# Shaping a nanobody against a Morganella DUF4431 protein

The starting design was a 113-residue nanobody that sat with all three CDRs against its target, a DUF4431 domain-containing protein from Morganella morganii.

Target sequence: MTLTGTLKRVVFPGPPNYESVEEGDEPEPYWVLFTKAPLTCIKDSPDWGSNDQFQLIVRGDFYSKNQHYLNQQVSVTGEMFYAETGHHHTPVLIDVTAIKGVKVISPSDNH

Starting nanobody: DVQLVESGGGLVQPGGSLRLSCAASESISPNVLMAWYRQGPGEQRELVAVILILDSTLYADSVKGRFTISRDNAKNMVYLLMSNLRPEDTAVYYCNRINKGPWGQGTQVTVSS

Here is the predicted structure of the unmutated complex.
């Protein structure tokens, strides 16, 4: 599944209460894809088909390699799944396999 | 540990309006997803509305255009404004963080003539 949107870093409250970093909960920074249009292609879940926010599940050095995509329009490819744990902070997440930039119209002179 | 208390339910005629309130005992981050659920007689609890990051909203198809979720983080409140109510909206309404237990007692909404 490929999603297009703006990629942002969001700090969520984590353990023990998942309520507020200011009140002492652990900060959990994750990257979230914000889509302009709600996604309607998630099978067997009409309640989540209009979701426009997807927490990324990533591996290895993904964050360090891809910092330049923050606050940019990107295309993210991966497998979508529903939130299962307290560390899943959006209703639907994407387990990322690929990311690429979405090109702005190039300044073209002769090309 | 945050406590969530629902209120504002009652008996209302079809076409009427109600505003439900969800009071949190302490501050909840605006990055936490909050939701209203409902459970009718003999039915499973169903998601009704979600307020997401940056106050984006998501509604069940059955209530879209009639219900509005909102929150006031300064007051630790989440609201559900229900308009044009129908008998099918009769249920106990619960607020919660997404995928978190335990559930509160809820607030009963009854729509009948």
């Amino acid at each position: 599944m490929t999603l297009t949107g703006t990629l942002k870093r969001v700090v969520f409250p984590g353990p023990p209460n998942y309520e507020s970093v200011e009140e002492g909960d652990e900060p959990e920074p994750y990257w979230v894809l914000f889509t302009k249009a709600p996604l309607t292609c998630i099978k067997d879940s009409p309640d989540w088909g209009s979701n426009d926010q997807f927490q990324l599940i990533v591996r290895g050095d993904f964050y360090s390699k891809n910092q330049h995509y923050l606050n940019q329009q990107v295309s993210v490819t991966g497998e979508m799944f529903y939130a299962e744990t307290g560390h899943h902070h959006t209703p639907v997440l994407i387990d990322v396999t690929a990311i690429k930039g979405v090109k702005v119209i190039s300044p073209s002179d002769n090309h | 540990d945050v406590q969530l208390v629902e209120s504002g339910g009652g008996l209302v005629q079809p076409g009427g309006s109600l505003r439900l309130s969800c009071a949190a005992s302490e501050s909840i981050s605006p990055n936490v997803l909050m939701a209203w659920y409902r459970q009718g007689p003999g039915e499973q609890r169903e998601l009704v509305a979600v307020i997401l990051i940056l106050d984006s909203t998501l509604y069940a198809d059955s209530v879209k255009g009639r219900f509005t979720i909102s929150r006031d983080n300064a007051k630790n409140m989440v609201y559900l404004l229900m308009s044009n109510l129908r008998p099918e909206d009769t249920a106990v309404y619960y607020c919660n963080r997404i995928n978190k237990g335990p559930w509160g007692q809820g607030t009963q909404v009854t729509v009948s003539s």

Numbering runs sequentially along each chain and follows no antibody scheme. The binder's CDR1 lay along target residues Val10 to Pro13 and reached Glu19. CDR2 covered target Phe12, Phe34 and the stretch from Trp48 to Gln53, while CDR3 met target Asn17, Tyr18, Glu19 and Trp48.

All structures and all gains or losses in binding were computed, and none was checked by experiment. Each mutant was built on the incumbent, the best design up to that point, and compared with it.

## CDR1 and the patch around target Phe12

Mutating binder serine 29 to tryptophan was predicted to be harmful. The serine had rested against target Pro13, with a hydrogen bond between its backbone and that of target Glu19. The mutant could not be placed reliably on the target, perhaps because the large indole had no room there.

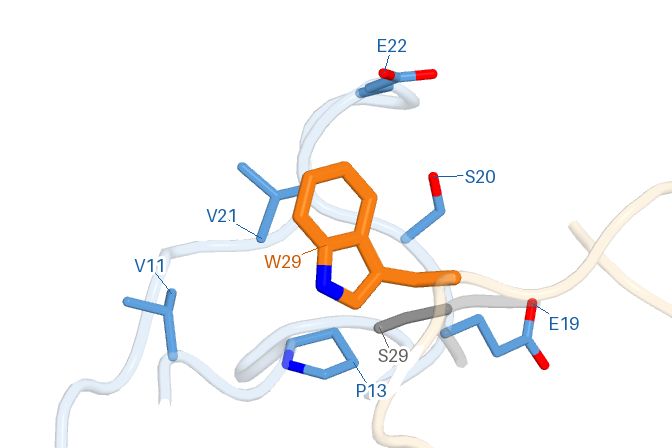
Binder serine 29 to tryptophan near target Pro13 and Glu19, with the old side chain gray, the new one orange and target residues blue. Dashes in these pictures mark polar contacts in a single prediction; the description keeps to bonds found in a majority of the models.

Glutamate 26 to tyrosine, together with isoleucine 53 to leucine, gave a better predicted binder, which became the incumbent. Binder Glu26 had been near the like charges of target Glu19 and Glu23, whereas the tyrosine lay against Glu19. Binder Leu53 kept the isoleucine's contacts with target Phe12, Phe34 and Gln53, including a backbone hydrogen bond to Gln53, and also reached target Val10 and Val32. Leucine branches farther from the backbone and may have fitted this nonpolar patch better, though the pairing left the credit unassigned.

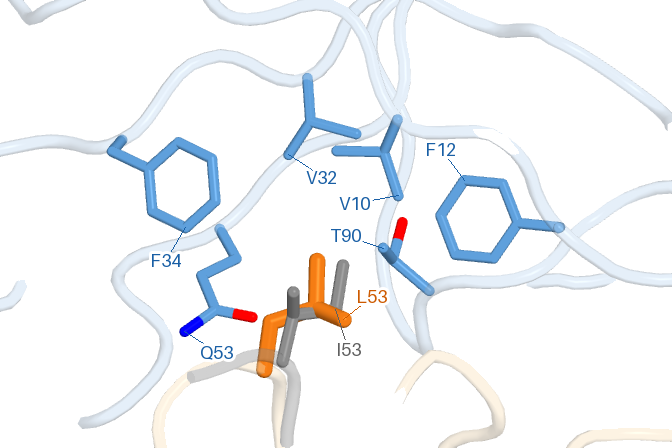
Binder isoleucine 53 to leucine among target Val10, Phe12, Val32, Phe34 and Gln53.

## The CDR3 edge and the CDR1 and CDR2 contacts

Changing binder lysine 100 to leucine was predicted to be harmless but brought no gain, and it was not kept. The lysine had touched target Tyr18 and Gly86 and hydrogen-bonded to the Gly86 backbone. Leucine made no lasting contact, so those interactions apparently contributed little.

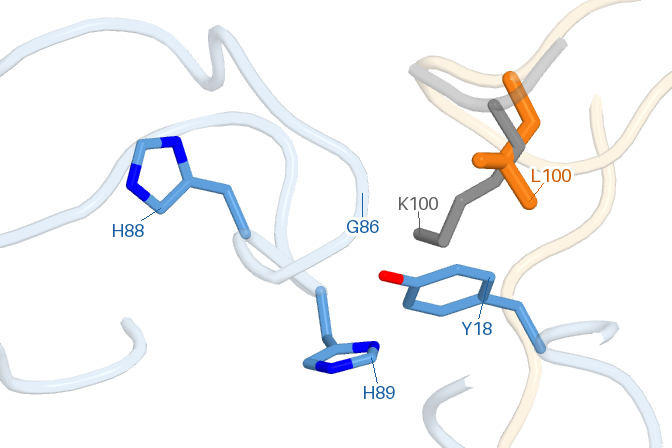
Binder lysine 100 to leucine near target Tyr18, Gly86, His88 and His89.

Predicted binding was also about level for serine 29 to glycine combined with lysine 100 to arginine, and the incumbent stayed. Binder Gly29 lost the contact with target Pro13 but kept the backbone bond to Glu19, which needs no side chain. Binder Arg100 still lay on target Tyr18 but left Gly86.

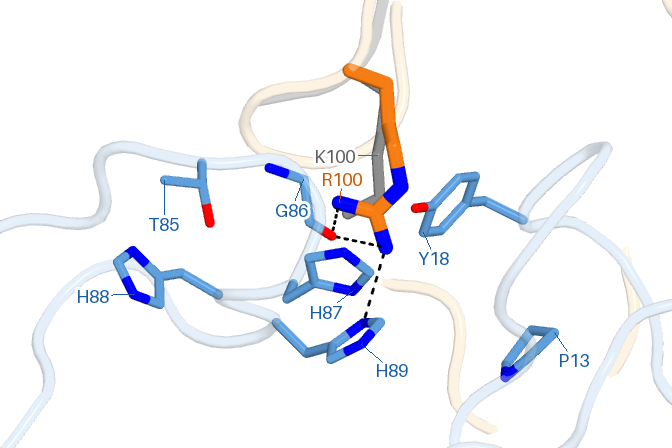
Binder lysine 100 to arginine beside target Tyr18 and the Thr85 to His89 loop.

Serine 29 to leucine with leucine 53 to tyrosine made a far poorer predicted binder. No dependable arrangement of the complex emerged to replace the old contacts of binder Ser29 with target Pro13 and of binder Leu53 with the Phe12 patch. Both side chains had grown, so crowding at either site was plausible.

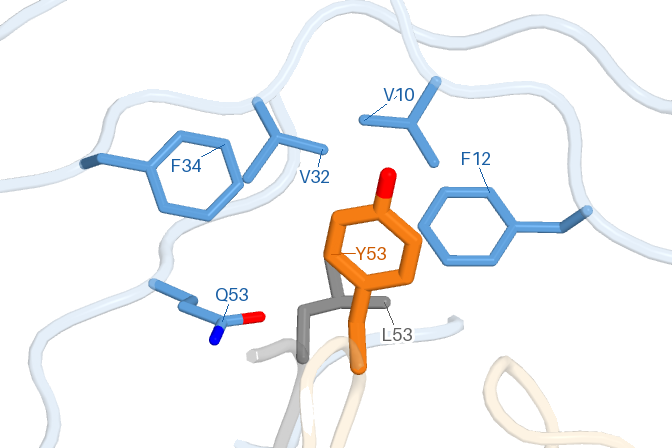
Binder leucine 53 to tyrosine with target Val10, Phe12, Val32, Phe34 and Gln53.

## The surface around target Pro91

The mutation of binder isoleucine 98 to phenylalanine was predicted to be helpful and was carried forward. In the incumbent, the isoleucine had leaned only on target Pro91. Phenylalanine kept that contact and extended to target Ala83, His89 and Thr90, although neighbouring binder residues gave up some contacts with the same surface. A broad, flat ring probably covered this area better than a compact branched chain. Because the mutation came alone, the gain could be assigned to it.

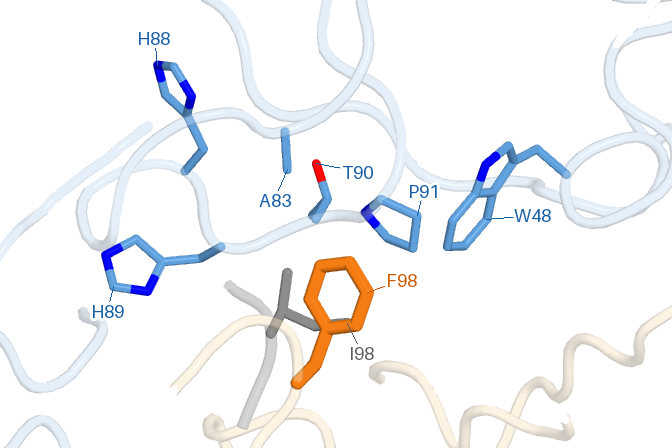
Binder isoleucine 98 to phenylalanine beside target Ala83, His89, Thr90 and Pro91.

## CDR2 and target Val10, Phe12 and Phe34

Isoleucine 28 to leucine, paired with leucine 53 to lysine, was predicted to be very harmful. Binder residue 28 went from grazing target Glu19 to resting against it. Binder Lys53 kept the backbone bond to target Gln53 and touched Val10 and Phe34, but lost Phe12, and binder Leu54 came away from Phe34. A charge in this nonpolar patch was the likelier cause, though it was not tested alone.

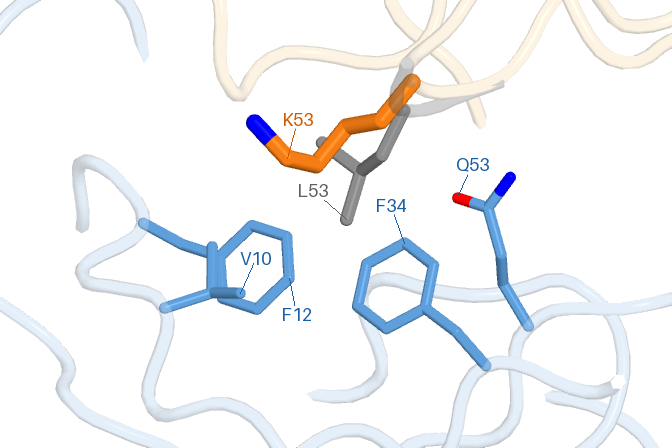
Binder leucine 53 to lysine with target Val10, Phe12, Phe34 and Gln53.

A far poorer predicted binder also came from leucine 53 to glycine. Glycine had no side chain to lay against target Val10, Phe12 or Phe34, and the binder's placement became uncertain. The result suggested that this side chain helped anchor the interface, although glycine may also have loosened the loop.

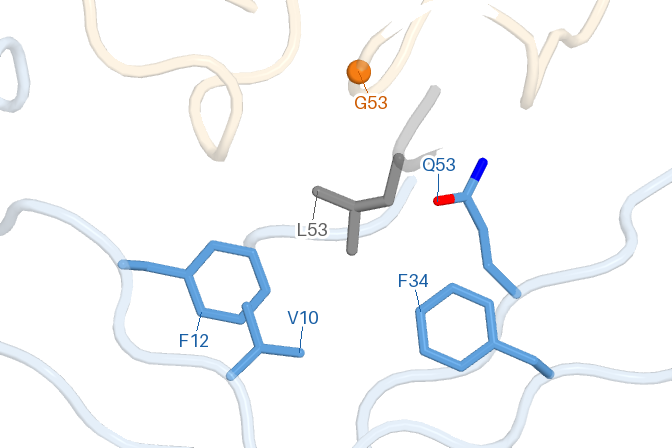
Binder leucine 53 to glycine, shown with target Val10, Phe12, Phe34 and Gln53.

Combining leucine 53 to valine with lysine 100 to arginine was predicted to be harmful. Binder Val53 retained target Phe12 and the backbone bond to Gln53, but no longer reached Val10 or Phe34. Binder Arg100 reproduced the lysine's contacts with target Tyr18 and Gly86. Since arginine had appeared earlier in a neutral mutant, the shorter valine was the more probable cause.

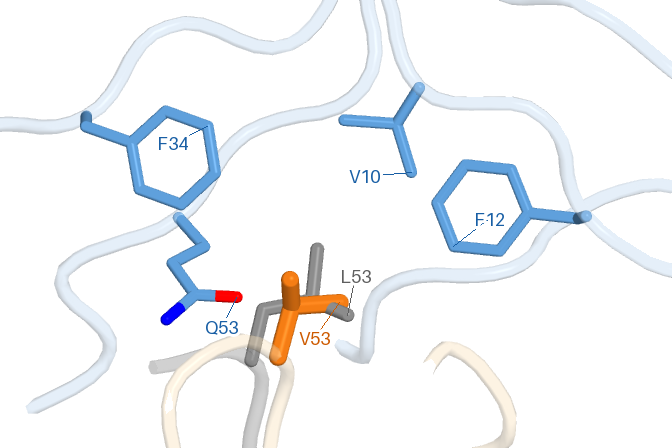
Binder leucine 53 to valine facing target Val10, Phe12, Phe34 and Gln53.

Mutating binder tyrosine 59 to arginine left predicted binding essentially unchanged, and the tyrosine stayed. It had only brushed target Pro46 and Asp47, and the arginine only brushed Trp48. Neither side chain seemed close enough to matter much.

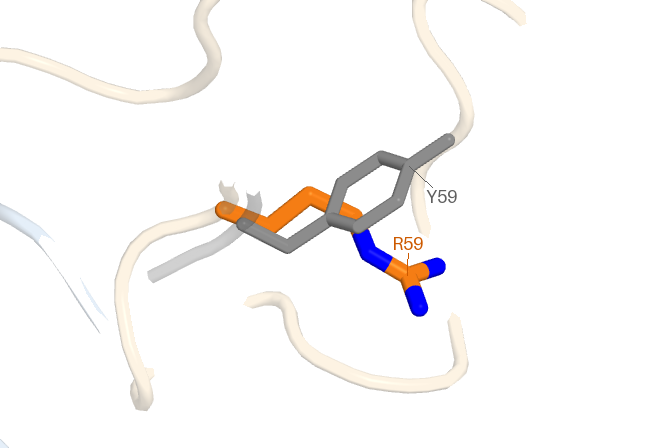
Binder tyrosine 59 to arginine, with no target residue near enough to be drawn.

## The Asn17 to Glu19 loop and the Trp48 to Gln53 stretch

The mutant carrying arginine 97 to leucine and phenylalanine 98 to leucine was a poorer predicted binder. Binder Arg97 had formed a salt bridge with target Glu19 and a hydrogen bond to the Asn17 backbone. Leucine could make neither and hardly met that loop. Binder Leu98 held target Thr90 and Pro91 but lost Ala83 and His89. Either loss could have explained the result.

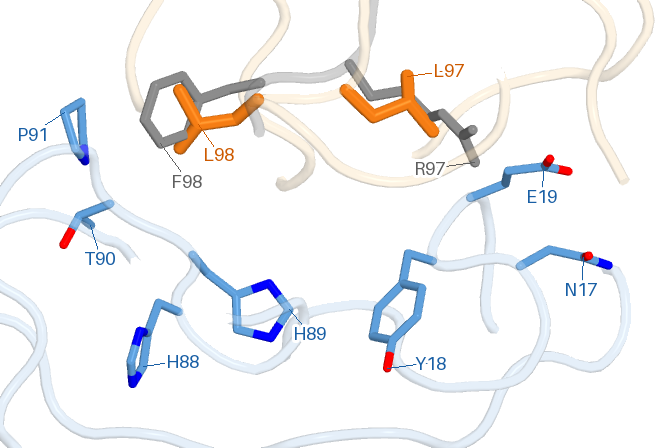
Binder arginine 97 to leucine and phenylalanine 98 to leucine, with target Asn17 to Glu19 and His88 to Pro91.

Asparagine 31 to valine plus leucine 58 to proline was predicted to be harmful. Binder Val31 stayed on target Val10 and gained Phe12, but could not make the asparagine's hydrogen bond to the Val11 backbone. Binder Leu58 had spanned target Trp48, Ser50, Asn51 and Pro91, whereas proline touched only Trp48. The missing bond, the reduced coverage or proline's rigid backbone might each have contributed.

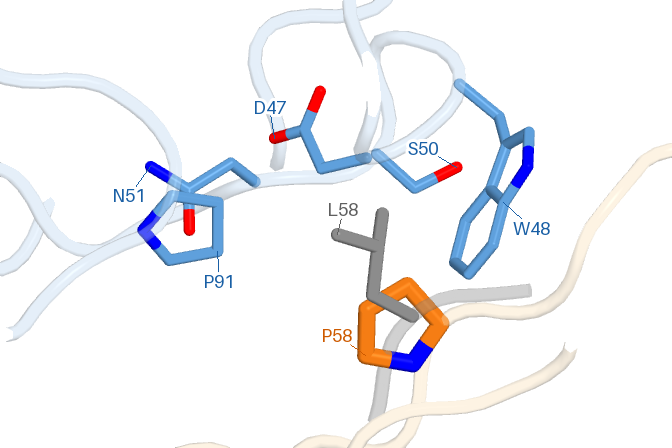
Binder leucine 58 to proline near target Trp48, Ser50, Asn51 and Pro91.

Tyrosine 26 to glutamate with arginine 97 to lysine was predicted to be helpful, and this mutant became the incumbent. Binder Tyr26 had by then been hydrogen-bonded to target Glu19, while the restored glutamate had no persistent contact. Binder Lys97 matched the arginine's interactions, including the Glu19 salt bridge and the bond to the Asn17 backbone. The contacts did not explain the gain. The tyrosine was evidently dispensable here, which hinted that Leu53 had driven the earlier improvement.

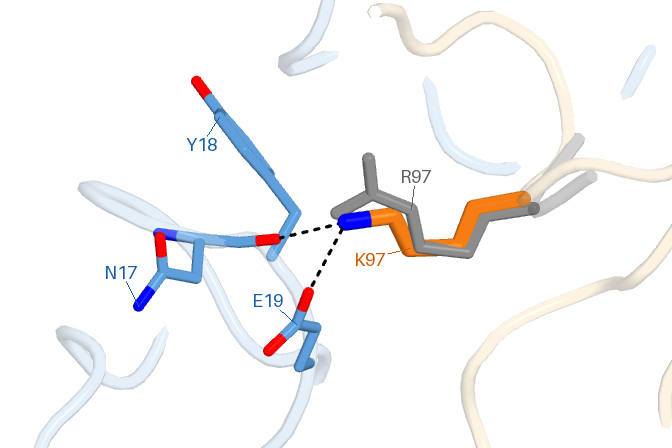
Binder arginine 97 to lysine beside target Asn17, Tyr18 and Glu19.

Changing binder serine 56 to leucine produced a poorer predicted binder. The serine had hydrogen-bonded to target Asp52, whereas leucine merely skimmed Asp52 and Gln53. A small hydroxyl presumably suited the carboxylate better than a hydrocarbon chain did.

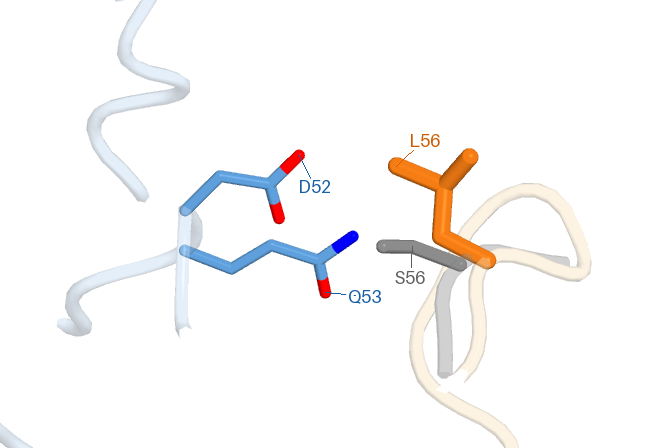
Binder serine 56 to leucine near target Asp52 and Gln53.

On its own, lysine 97 to asparagine was predicted to be very harmful. Binder Asn97 hydrogen-bonded to the backbones of target Asn17 and Tyr18, but lost both the salt bridge and the close contact with Glu19. Taken with the arginine and leucine variants, this implied that the site favored a long, positively charged side chain, and that neutral hydrogen bonds were no substitute.

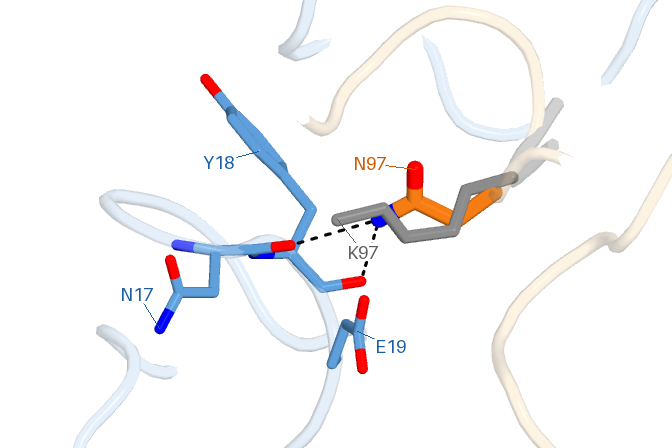
Binder lysine 97 to asparagine with target Asn17, Tyr18 and Glu19.

## The target strands bearing Phe12, Phe34 and Gln53

Serine 29 to valine together with leucine 53 to phenylalanine yielded a much poorer predicted binder. Binder Val29 lost the backbone bond to target Glu19 and only grazed Pro13. Binder Phe53 touched the same target residues as leucine, but its neighbours Leu52 and Leu54 lost target Pro91 and Phe34, respectively. Extra bulk at either position may have shifted the loops, and the two effects could not be separated.

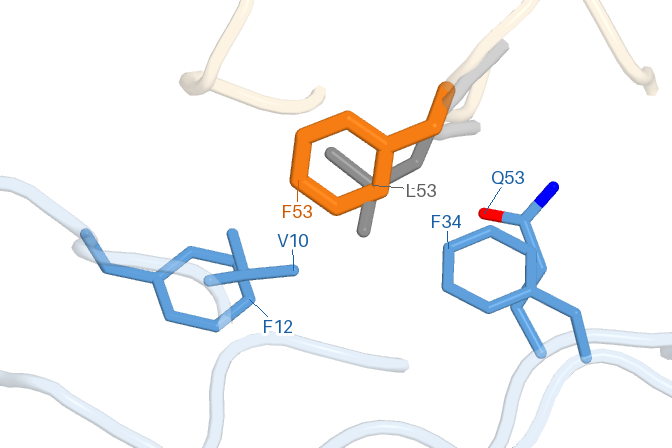
Binder leucine 53 to phenylalanine among target Val10, Phe12, Phe34 and Gln53.

Leucine 53 to proline was predicted to be very harmful. Binder Pro53 preserved the backbone hydrogen bond to target Gln53 but lost the nonpolar contacts with Val10, Phe12 and Phe34. That bond was apparently not enough without a side chain to cover the patch.

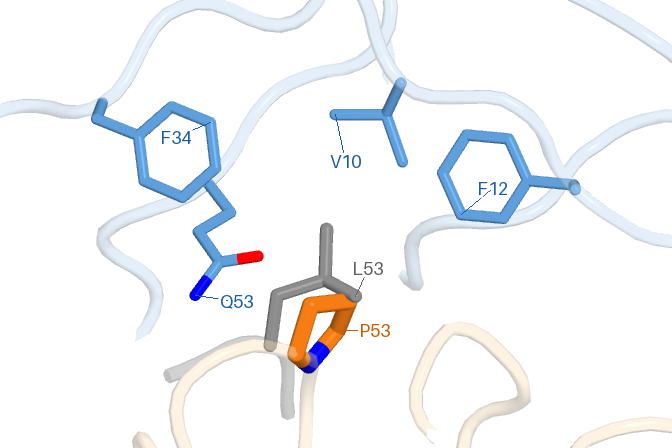
Binder leucine 53 to proline, shown with target Val10, Phe12, Phe34 and Gln53.

## What the target favors

The best design overall carried isoleucine 53 to leucine, arginine 97 to lysine and isoleucine 98 to phenylalanine, with position 26 back at glutamate. It was a far better predicted binder than the start, and its interface was modelled with confidence.

Final nanobody: DVQLVESGGGLVQPGGSLRLSCAASESISPNVLMAWYRQGPGEQRELVAVILLLDSTLYADSVKGRFTISRDNAKNMVYLLMSNLRPEDTAVYYCNKFNKGPWGQGTQVTVSS

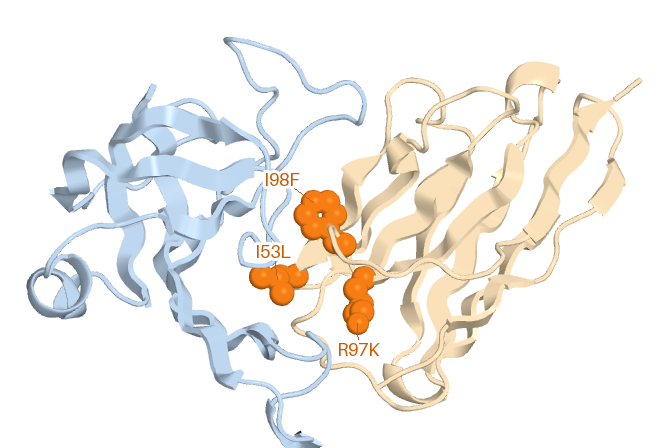
The final complex, with the target pale blue, the binder pale orange and the side chains that differ from the start as orange spheres.

The predictions favored an interface carried by binder positions 53, 97 and 98. Position 53 did best with leucine against target Val10, Phe12 and Phe34. Glycine and proline were costly there, and mutants containing valine, lysine or an aromatic residue also fell behind, though each had a second mutation. Position 97 called for a long positive side chain, lysine or arginine, to pair with target Glu19. Position 98 favored phenylalanine across target Ala83, His89, Thr90 and Pro91.

Around these anchors, the predictions favored a small residue at binder position 29 and a serine at 56 to bond with target Asp52. Binder Asn31 and Leu58 seemed worth keeping, on the evidence of a joint mutation, while positions 59 and 100 tolerated the changes tried. The changes to avoid were bulk at 29, a stunted or charged side chain at 53, a nonpolar one at 56 and loss of the positive charge at 97.